The binder covers a surface made largely of loops on its target, a polymerase beta nucleotidyltransferase domain-containing protein from unclassified Candidatus Dependentiae. Aromatic side chains lie across this surface, bordered by polar and charged groups.

Target sequence: MNTQTIDEKTKAKLIAVLKALFPEAKIYLYGSYAKGEARPYSDIDLALDAGERITGGRIDEAKSMLRESNIFYSIDLVDVWGIPQHMRDEIKKEWILWKD

Starting design, a 94-residue minibinder: SMSAEELIEEIRRLLEEIASNPGFFRGMEDQMSPESFRRYVEGVIEELRNPGPKAREVLKAAARIVINAELAIPDPEERRRILRLIMEALRRLQ

Backbone model:
Amino acid sequence: MNTQTIDEKTKAKLIAVLKALFPEAKIYLYGSYAKGEARPYSDIDLALDAGERITGGRIDEAKSMLRESNIFYSIDLVDVWGIPQHMRDEIKKEWILWKD
Amino acid sequence: SMSAEELIEEIRRLLEEIASNPGFFRGMEDQMSPESFRRYVEGVIEELRNPGPKAREVLKAAARIVINAELAIPDPEERRRILRLIMEALRRLQ
């Protein structure tokens, strides 16, 4: 069985970093890890919901900080209000709340 | 010269050899539990047996293991050799 789960130390670190950078946002897991289908090559897919679009390059800055945070997994980060509505609707069908 | 398939099998064998060392999985304790890292490594080794259309992704995951196991792999020349094999396999799959 090659199904992967997210290491709890990694999850805690991701929550701590993202809450510090986006205190106004909820943090959700989506994608293959949320569906229980993750493989070793799968990204950890995270979505932020701040109730409105996050601007000012903050998402790109956060991605850069995550790359420098010595996190083993590959992270994909999106703002739910910065993607097309159909993608948002699909993500919401599967997503799991990590932090309110 | 070796085919991409032959390179992938050699990479798999070398990762199995590295993963047989008792201390290997503790080299990542600051980032993730040894149990989680072992599951990841074993998963990559299994995927390399028959990678199919995801061969590039699996090879990149293998590279992550070798890069992050620097403290756990005692021979830096062995790490570089494995990384060179991975990069060659990736090149041939382009």

At the start, the binder's second and third helices meet target P40, Y41 and F72. The loop before helix 2 also reaches target F72, along with D7, K9, N70 and Y73. All structures and binding effects described here come from computation rather than measurement.

## Mutant 1

M32F/F37W/E46N comes out behind the starting design in the prediction. Originally, binder loop residue M32 lies against target D7, F72 and Y73, while on helix 2, F37 meets target F72 and E46 meets target N2. The mutant has no reliable modelled placement. Larger rings may crowd target F72, but no mutation can be singled out, and none is kept.

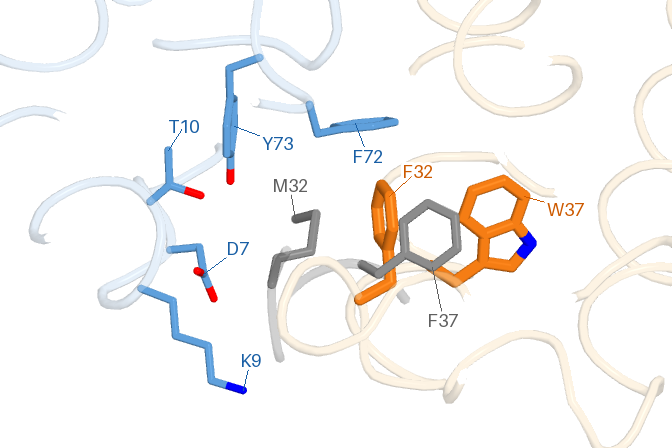
M32F and F37W laid onto the earlier pose, with old side chains gray, new ones orange and target D7, K9, T10, F72 and Y73 blue. Throughout, dashed lines are the polar contacts of just the one model drawn; the text goes by what most predictions agree on, which may be fewer bonds.

## Mutant 2

V58A is predicted to stabilize the complex. This helix 3 position rests against target Y41 as either valine or alanine. With alanine, binder Y40 leaves target P40, giving up a hydrogen bond to its backbone, and gains contact with target Y41 and Y73. The smaller side chain may let the aromatic rings settle together. This mutant becomes the running best.

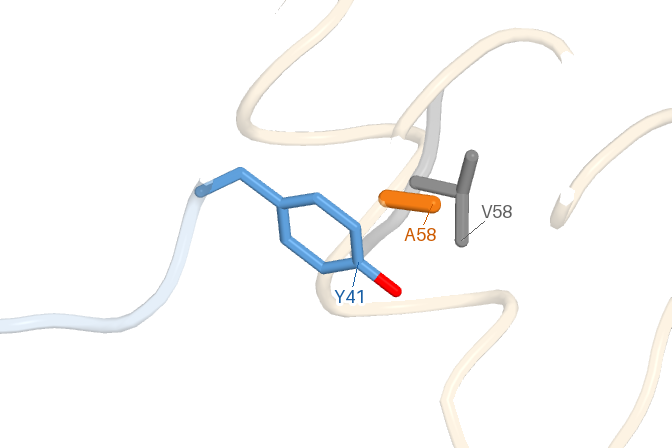
V58A beside target Y41.

## Mutant 3

With E29Q, predicted binding is essentially unchanged. This binder loop residue hydrogen-bonds to target K9 through its backbone in both versions, which may be why removing the side-chain charge matters little. The binder keeps E29.

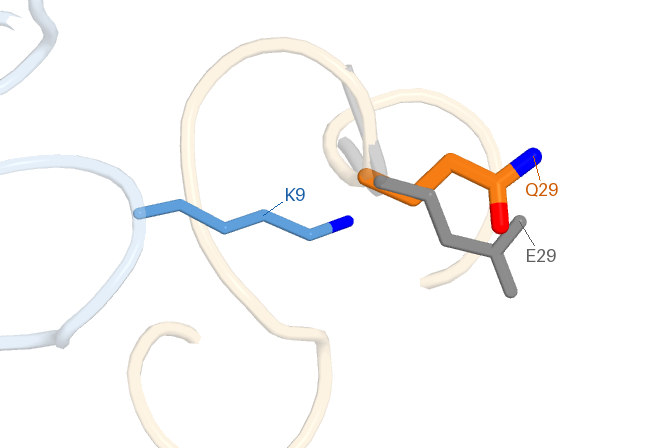
E29Q with target K9.

## Mutant 4

Y40F/A58G brings a large predicted loss. In the running best, Y40 on helix 2 sits among target Y41, F72 and Y73, and binder A58 touches target Y41. The mutant cannot be placed with confidence. Losing the tyrosine hydroxyl could be responsible, as could a glycine that loosens helix 3. Both mutations are dropped.

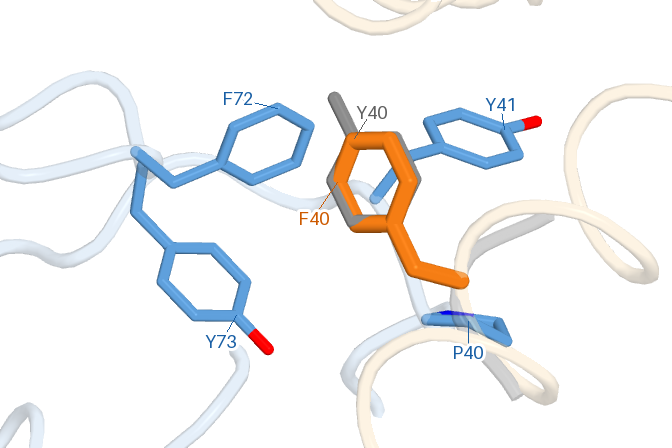
Y40F among target P40, Y41, F72 and Y73.

## Mutant 5

The predicted effect of Y40W/V44L is strongly negative. Binder Y40 and V44 lie a turn apart on helix 2, and both contact target Y41. Enlarging them together may overfill the space around that ring, although the mutant's pose is too uncertain to show this. The running best stands.

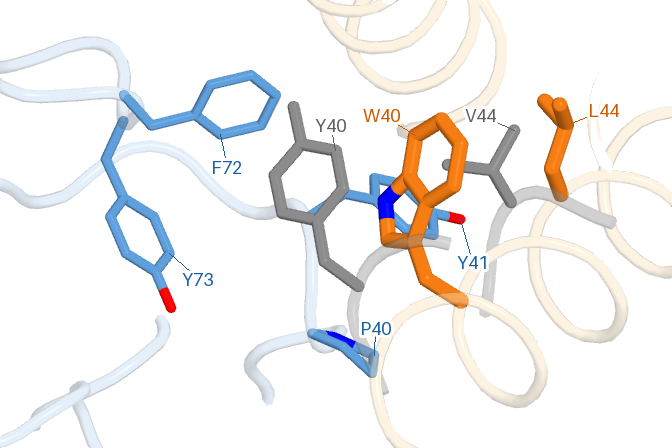
Y40W and V44L overlaid on the earlier pose, with target P40, Y41, F72 and Y73.

## Mutant 6

M32I/E57D comes out ahead in the prediction. Binder I32 keeps methionine's contacts with target F72 and Y73 but leaves target D7, and the backbone of binder D30 gains a hydrogen bond to target K13. On helix 3, the shorter D57 only grazes target Y41 and no longer holds its negative charge close to target D43. A better-seated loop, reduced repulsion or both could account for the gain. Both mutations are carried forward.

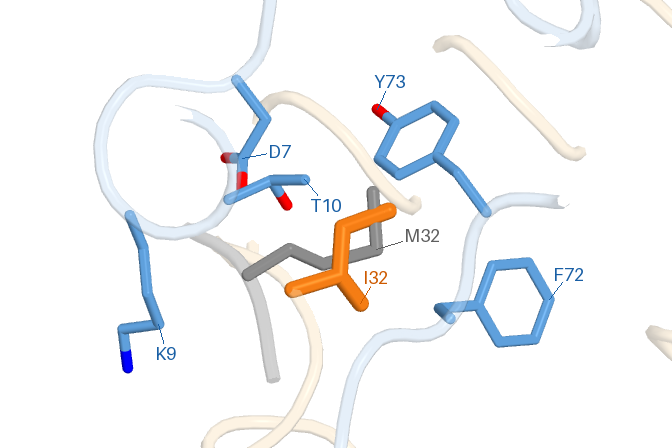
M32I with target D7, K9, T10, F72 and Y73.

## Mutant 7

I65V makes no appreciable difference to predicted binding. Isoleucine and valine alike only brush target F72 from helix 3, so the missing carbon probably contributes little to the interface. The mutation is not retained.

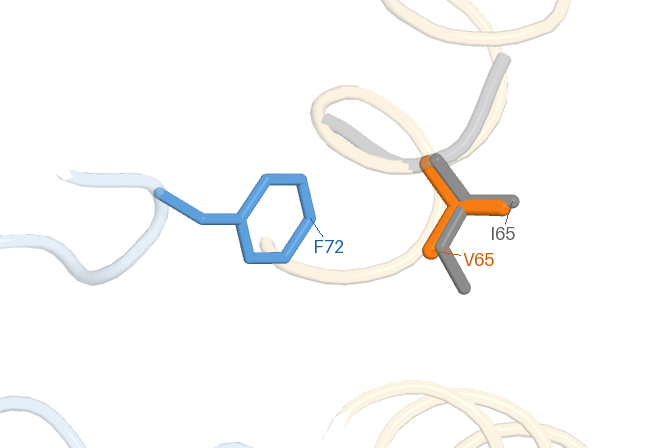
I65V near target F72.

## Mutant 8

D57E/R64E comes out about level with the running best in the prediction. Binder E57 regains contact with target Y41. Further along helix 3, E64 still lies against target F72 but lacks arginine's hydrogen bond to that residue's backbone and its contact with target S74. The changes may offset each other, or each may matter little. Neither is adopted.

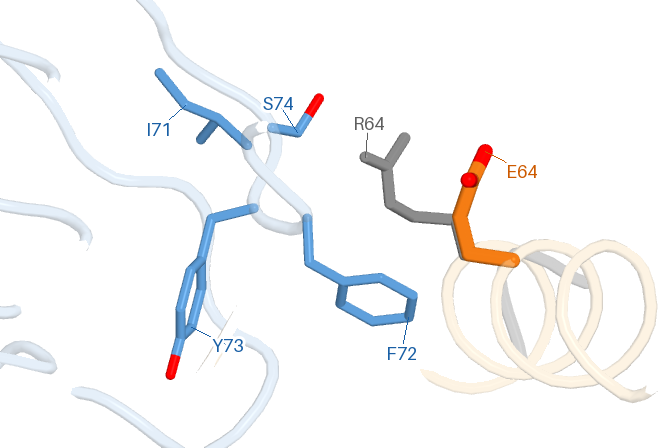
R64E alongside target I71, F72, Y73 and S74.

## Mutant 9

F37N/Y40F/E47R is predicted to destabilize the complex severely, and no dependable pose emerges. All three sites lie on helix 2. Asparagine removes a ring that met target F72, phenylalanine removes the hydroxyl of binder Y40, and arginine puts a positive charge where binder E47 formed a salt bridge with target R39. Any of these could contribute, and the set is discarded.

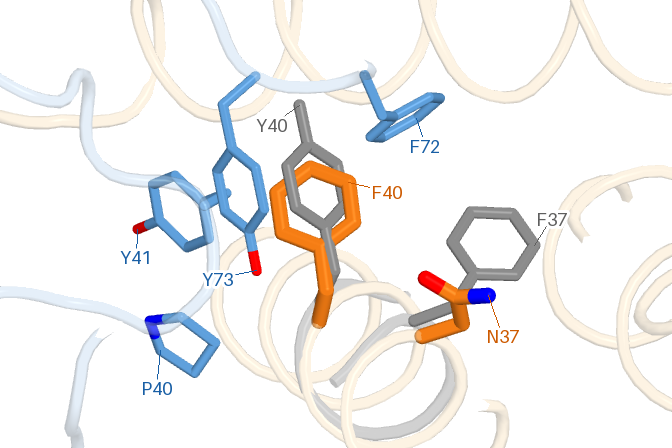
Y40F and F37N superimposed on the earlier pose, with target P40, Y41, F72 and Y73.

## Mutant 10

Predicted binding is sharply reduced by I32P/N68D. Binder P32 meets target K9 and N70 instead of F72 and Y73, and binder M28 also loses target F72. On helix 3, D68 gives up asparagine's contact with the same ring. Proline may reshape the loop, while a carboxylate is a poor partner for a nonpolar surface. Neither mutation is kept.

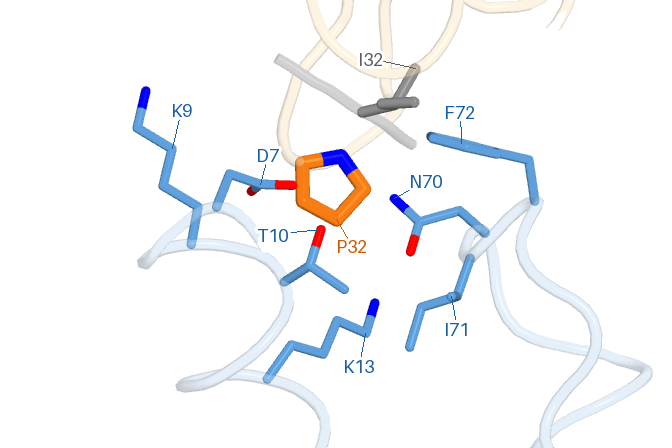
I32P amid target residues including K9, K13, N70 and F72.

## Mutant 11

The predicted effect of I32L is roughly neutral. Leucine preserves the packing against target F72 and Y73 and also reaches target D7. Binder Q31 gains hydrogen bonds to target N70 and the backbone of target F72, while binder D30 loses its bond to target K13. Either branched hydrophobic residue seems to suit the site, and I32 stays.

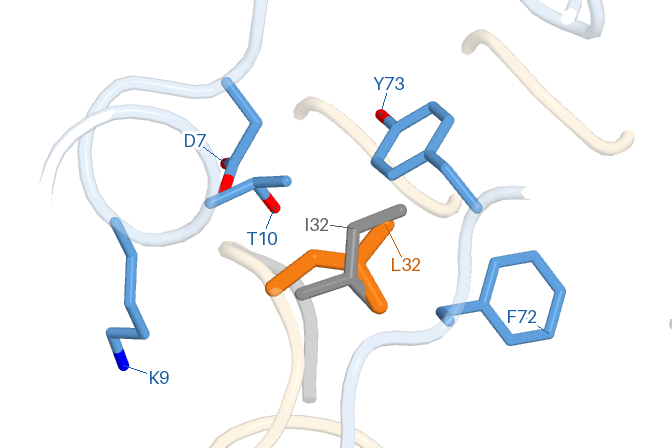
I32L with target D7, K9, T10, F72 and Y73.

## Mutant 12

G23S leaves predicted binding about where it was. Neither glycine nor serine at this binder loop position makes a lasting contact with the target, which fits the lack of effect. Glycine remains.

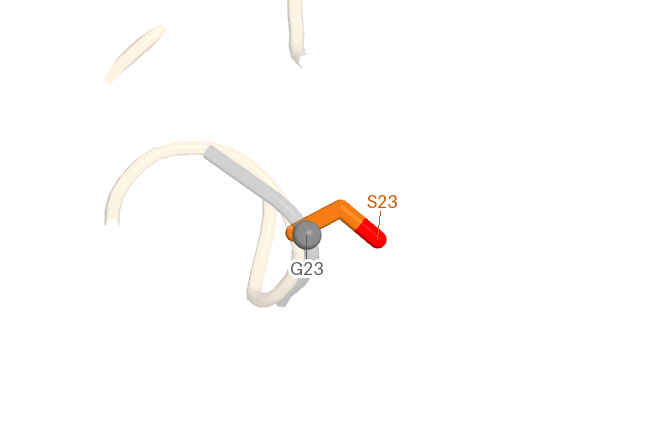
G23S, with no target residue near enough to draw.

## Mutant 13

Y40H/R64A falls far behind in the prediction and is set aside. Histidine offers target Y41, F72 and Y73 a smaller, more polar ring, and alanine cannot reproduce the side-chain hydrogen bond from binder R64 to the backbone of target F72. Packing from both helices may suffer, but there is no trustworthy pose to confirm it.

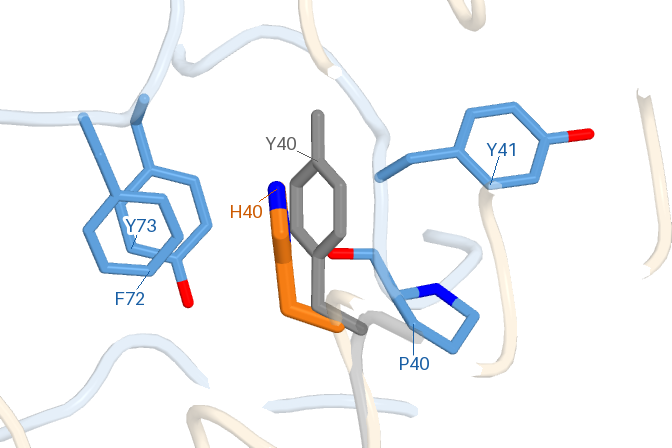
Y40H among target P40, Y41, F72 and Y73.

## Mutant 14

I32L/A58V/R64Y produces a large predicted loss. Binder L32 and Y40 both lose target Y73, and Y40 also loses target Y41, which binder V58 still touches. Binder Y64 keeps the hydrogen bond to the backbone of target F72 but loses target S74. Because I32L alone is neutral and V58A is a predicted gain, the returning valine is a plausible cause, though its role is not isolated here. The running best is unchanged.

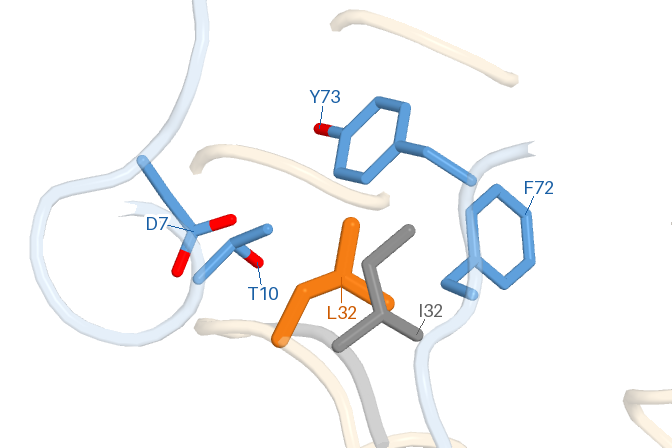
I32L beside target D7, T10, F72 and Y73.

## Mutant 15

With Q31E/Y40I/R64Q, predicted binding is greatly reduced. In the binder loop, E31 trades contact with target F72 for a salt bridge to target K13, while D30 loses its bond to that lysine and I32 leaves target F72 and Y73. Binder I40 still reaches the target's aromatic rings, but Q64 lacks arginine's hydrogen bond. The new charge pair apparently cannot make up for the other changes, and all three mutations are dropped.

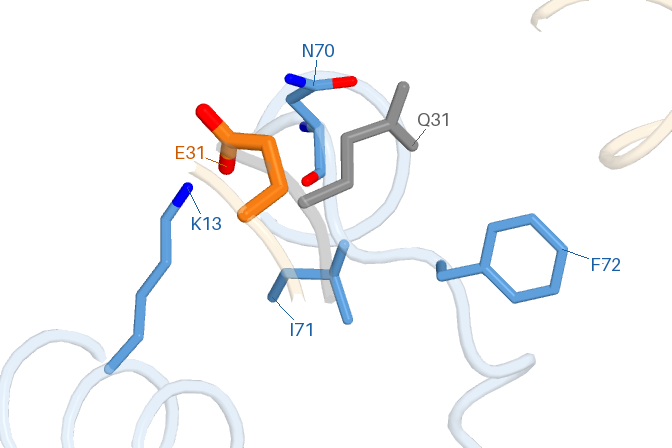
Q31E with target K13, N70, I71 and F72.

## Mutant 16

D30E/G43F has a strongly negative predicted effect. Binder E30 keeps the backbone hydrogen bond to target K13. On helix 2, where glycine scarcely reached the target, F43 presses against target R39, P40 and Y41. Meanwhile binder Y40 loses target Y73 and binder A58 loses target Y41, suggesting that the added ring props the surfaces apart. The pair is not carried forward.

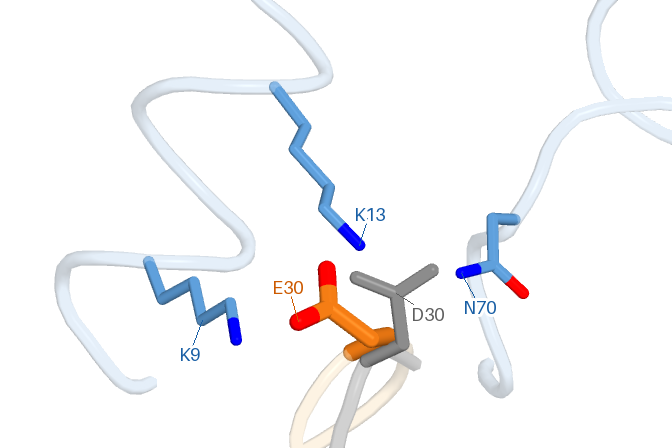
D30E near target K9, K13 and N70.

## Mutant 17

R64Q/N68L is predicted to destabilize the complex. Both helix 3 positions still touch target F72, but glutamine loses the hydrogen bond to its backbone and the contact with target S74. Mutant 8 loses the same interactions at no net predicted cost, so the contacts alone do not explain this result. The running best holds.

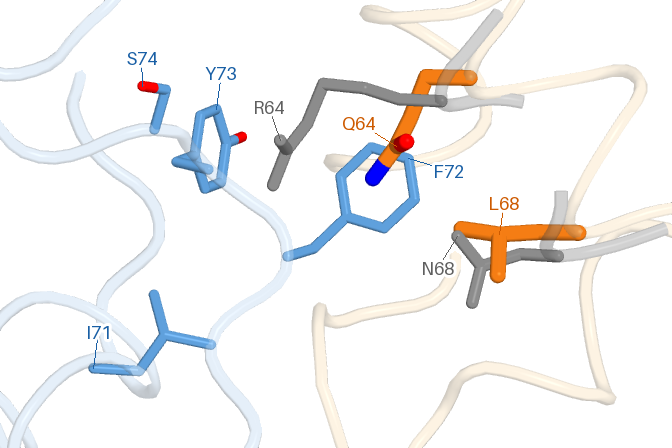
R64Q and N68L with target I71, F72, Y73 and S74.

## Mutant 18

P34E/R39K/N68Y yields a predicted gain. On binder helix 2, position 34 has no persistent target contact before or after, and K39, like the arginine it replaces, only skims target P40. Binder Y68 takes over asparagine's contact with target F72. Ring-to-ring packing is a likely explanation, though the helix 2 mutations may also contribute. All three enter the running best.

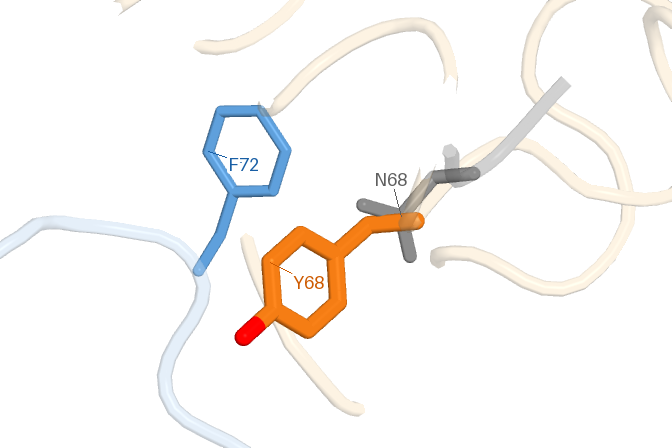
N68Y beside target F72.

## Mutant 19

D30A/Y40Q comes out far behind in the prediction. Binder A30 loses the backbone hydrogen bond to target K13. Binder Q40 touches target P40, Y41 and F72 but no longer Y73, and it hydrogen-bonds to the backbone of target F72 while binder R64 ceases to. A salt bridge also forms between binder E29 and target K9. These polar gains seem a poor exchange for the lost ring and bonds, and neither mutation is kept.

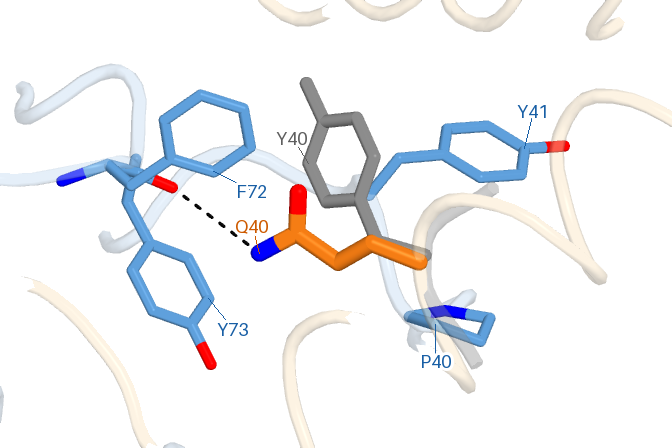
Y40Q among target P40, Y41, F72 and Y73.

## The final design

Mutant 18 is the best overall. It carries M32I/P34E/R39K/E57D/V58A/N68Y relative to the starting design, and its predicted binding is greatly improved, with a confidently modelled interface.

Final sequence: SMSAEELIEEIRRLLEEIASNPGFFRGMEDQISEESFRKYVEGVIEELRNPGPKARDALKAAARIVIYAELAIPDPEERRRILRLIMEALRRLQ

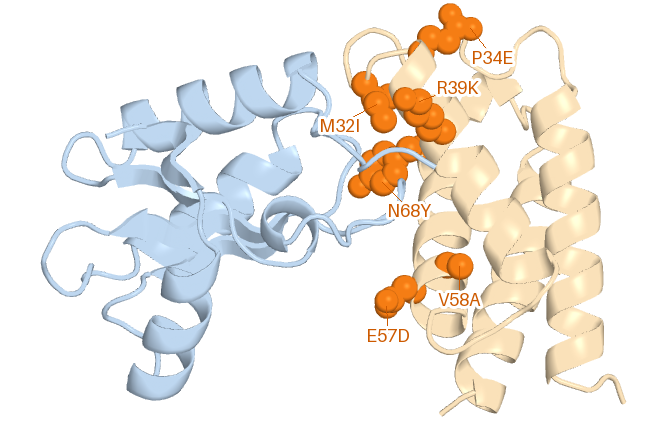
The whole final complex, with the target pale blue, the binder pale orange and side chains that differ from the start as orange spheres.

## What the target wants from a binder

The predictions favor close packing around target Y41, F72 and Y73. Binder Y40 spans these rings, and every mutant that replaces it suffers a large predicted loss, although none changes it alone. Target F72 is further enclosed by binder M28, F37, isoleucine or leucine at 32, and tyrosine at 68. Opposite target Y41, the predictions prefer alanine to valine at binder position 58, with V44 and A61 completing a compact surface.

Around the edge, the favored design pairs binder S33 and S36 with target D7, binder E47 with target R39, and the backbone of binder E29 and D30 with target K9 and K13. Binder R64 hydrogen-bonds to the backbone of target F72, though glutamate is tolerated there alongside D57E.

The changes to avoid are inferred from combined mutations and are therefore less certain. They include proline at binder position 32, extra bulk at 43 or 44, glycine at 58, aspartate at 68, replacement of F37 and charge reversal at 47. New contacts at the rim bring no predicted benefit in mutants that also lose packing against the target's aromatic rings.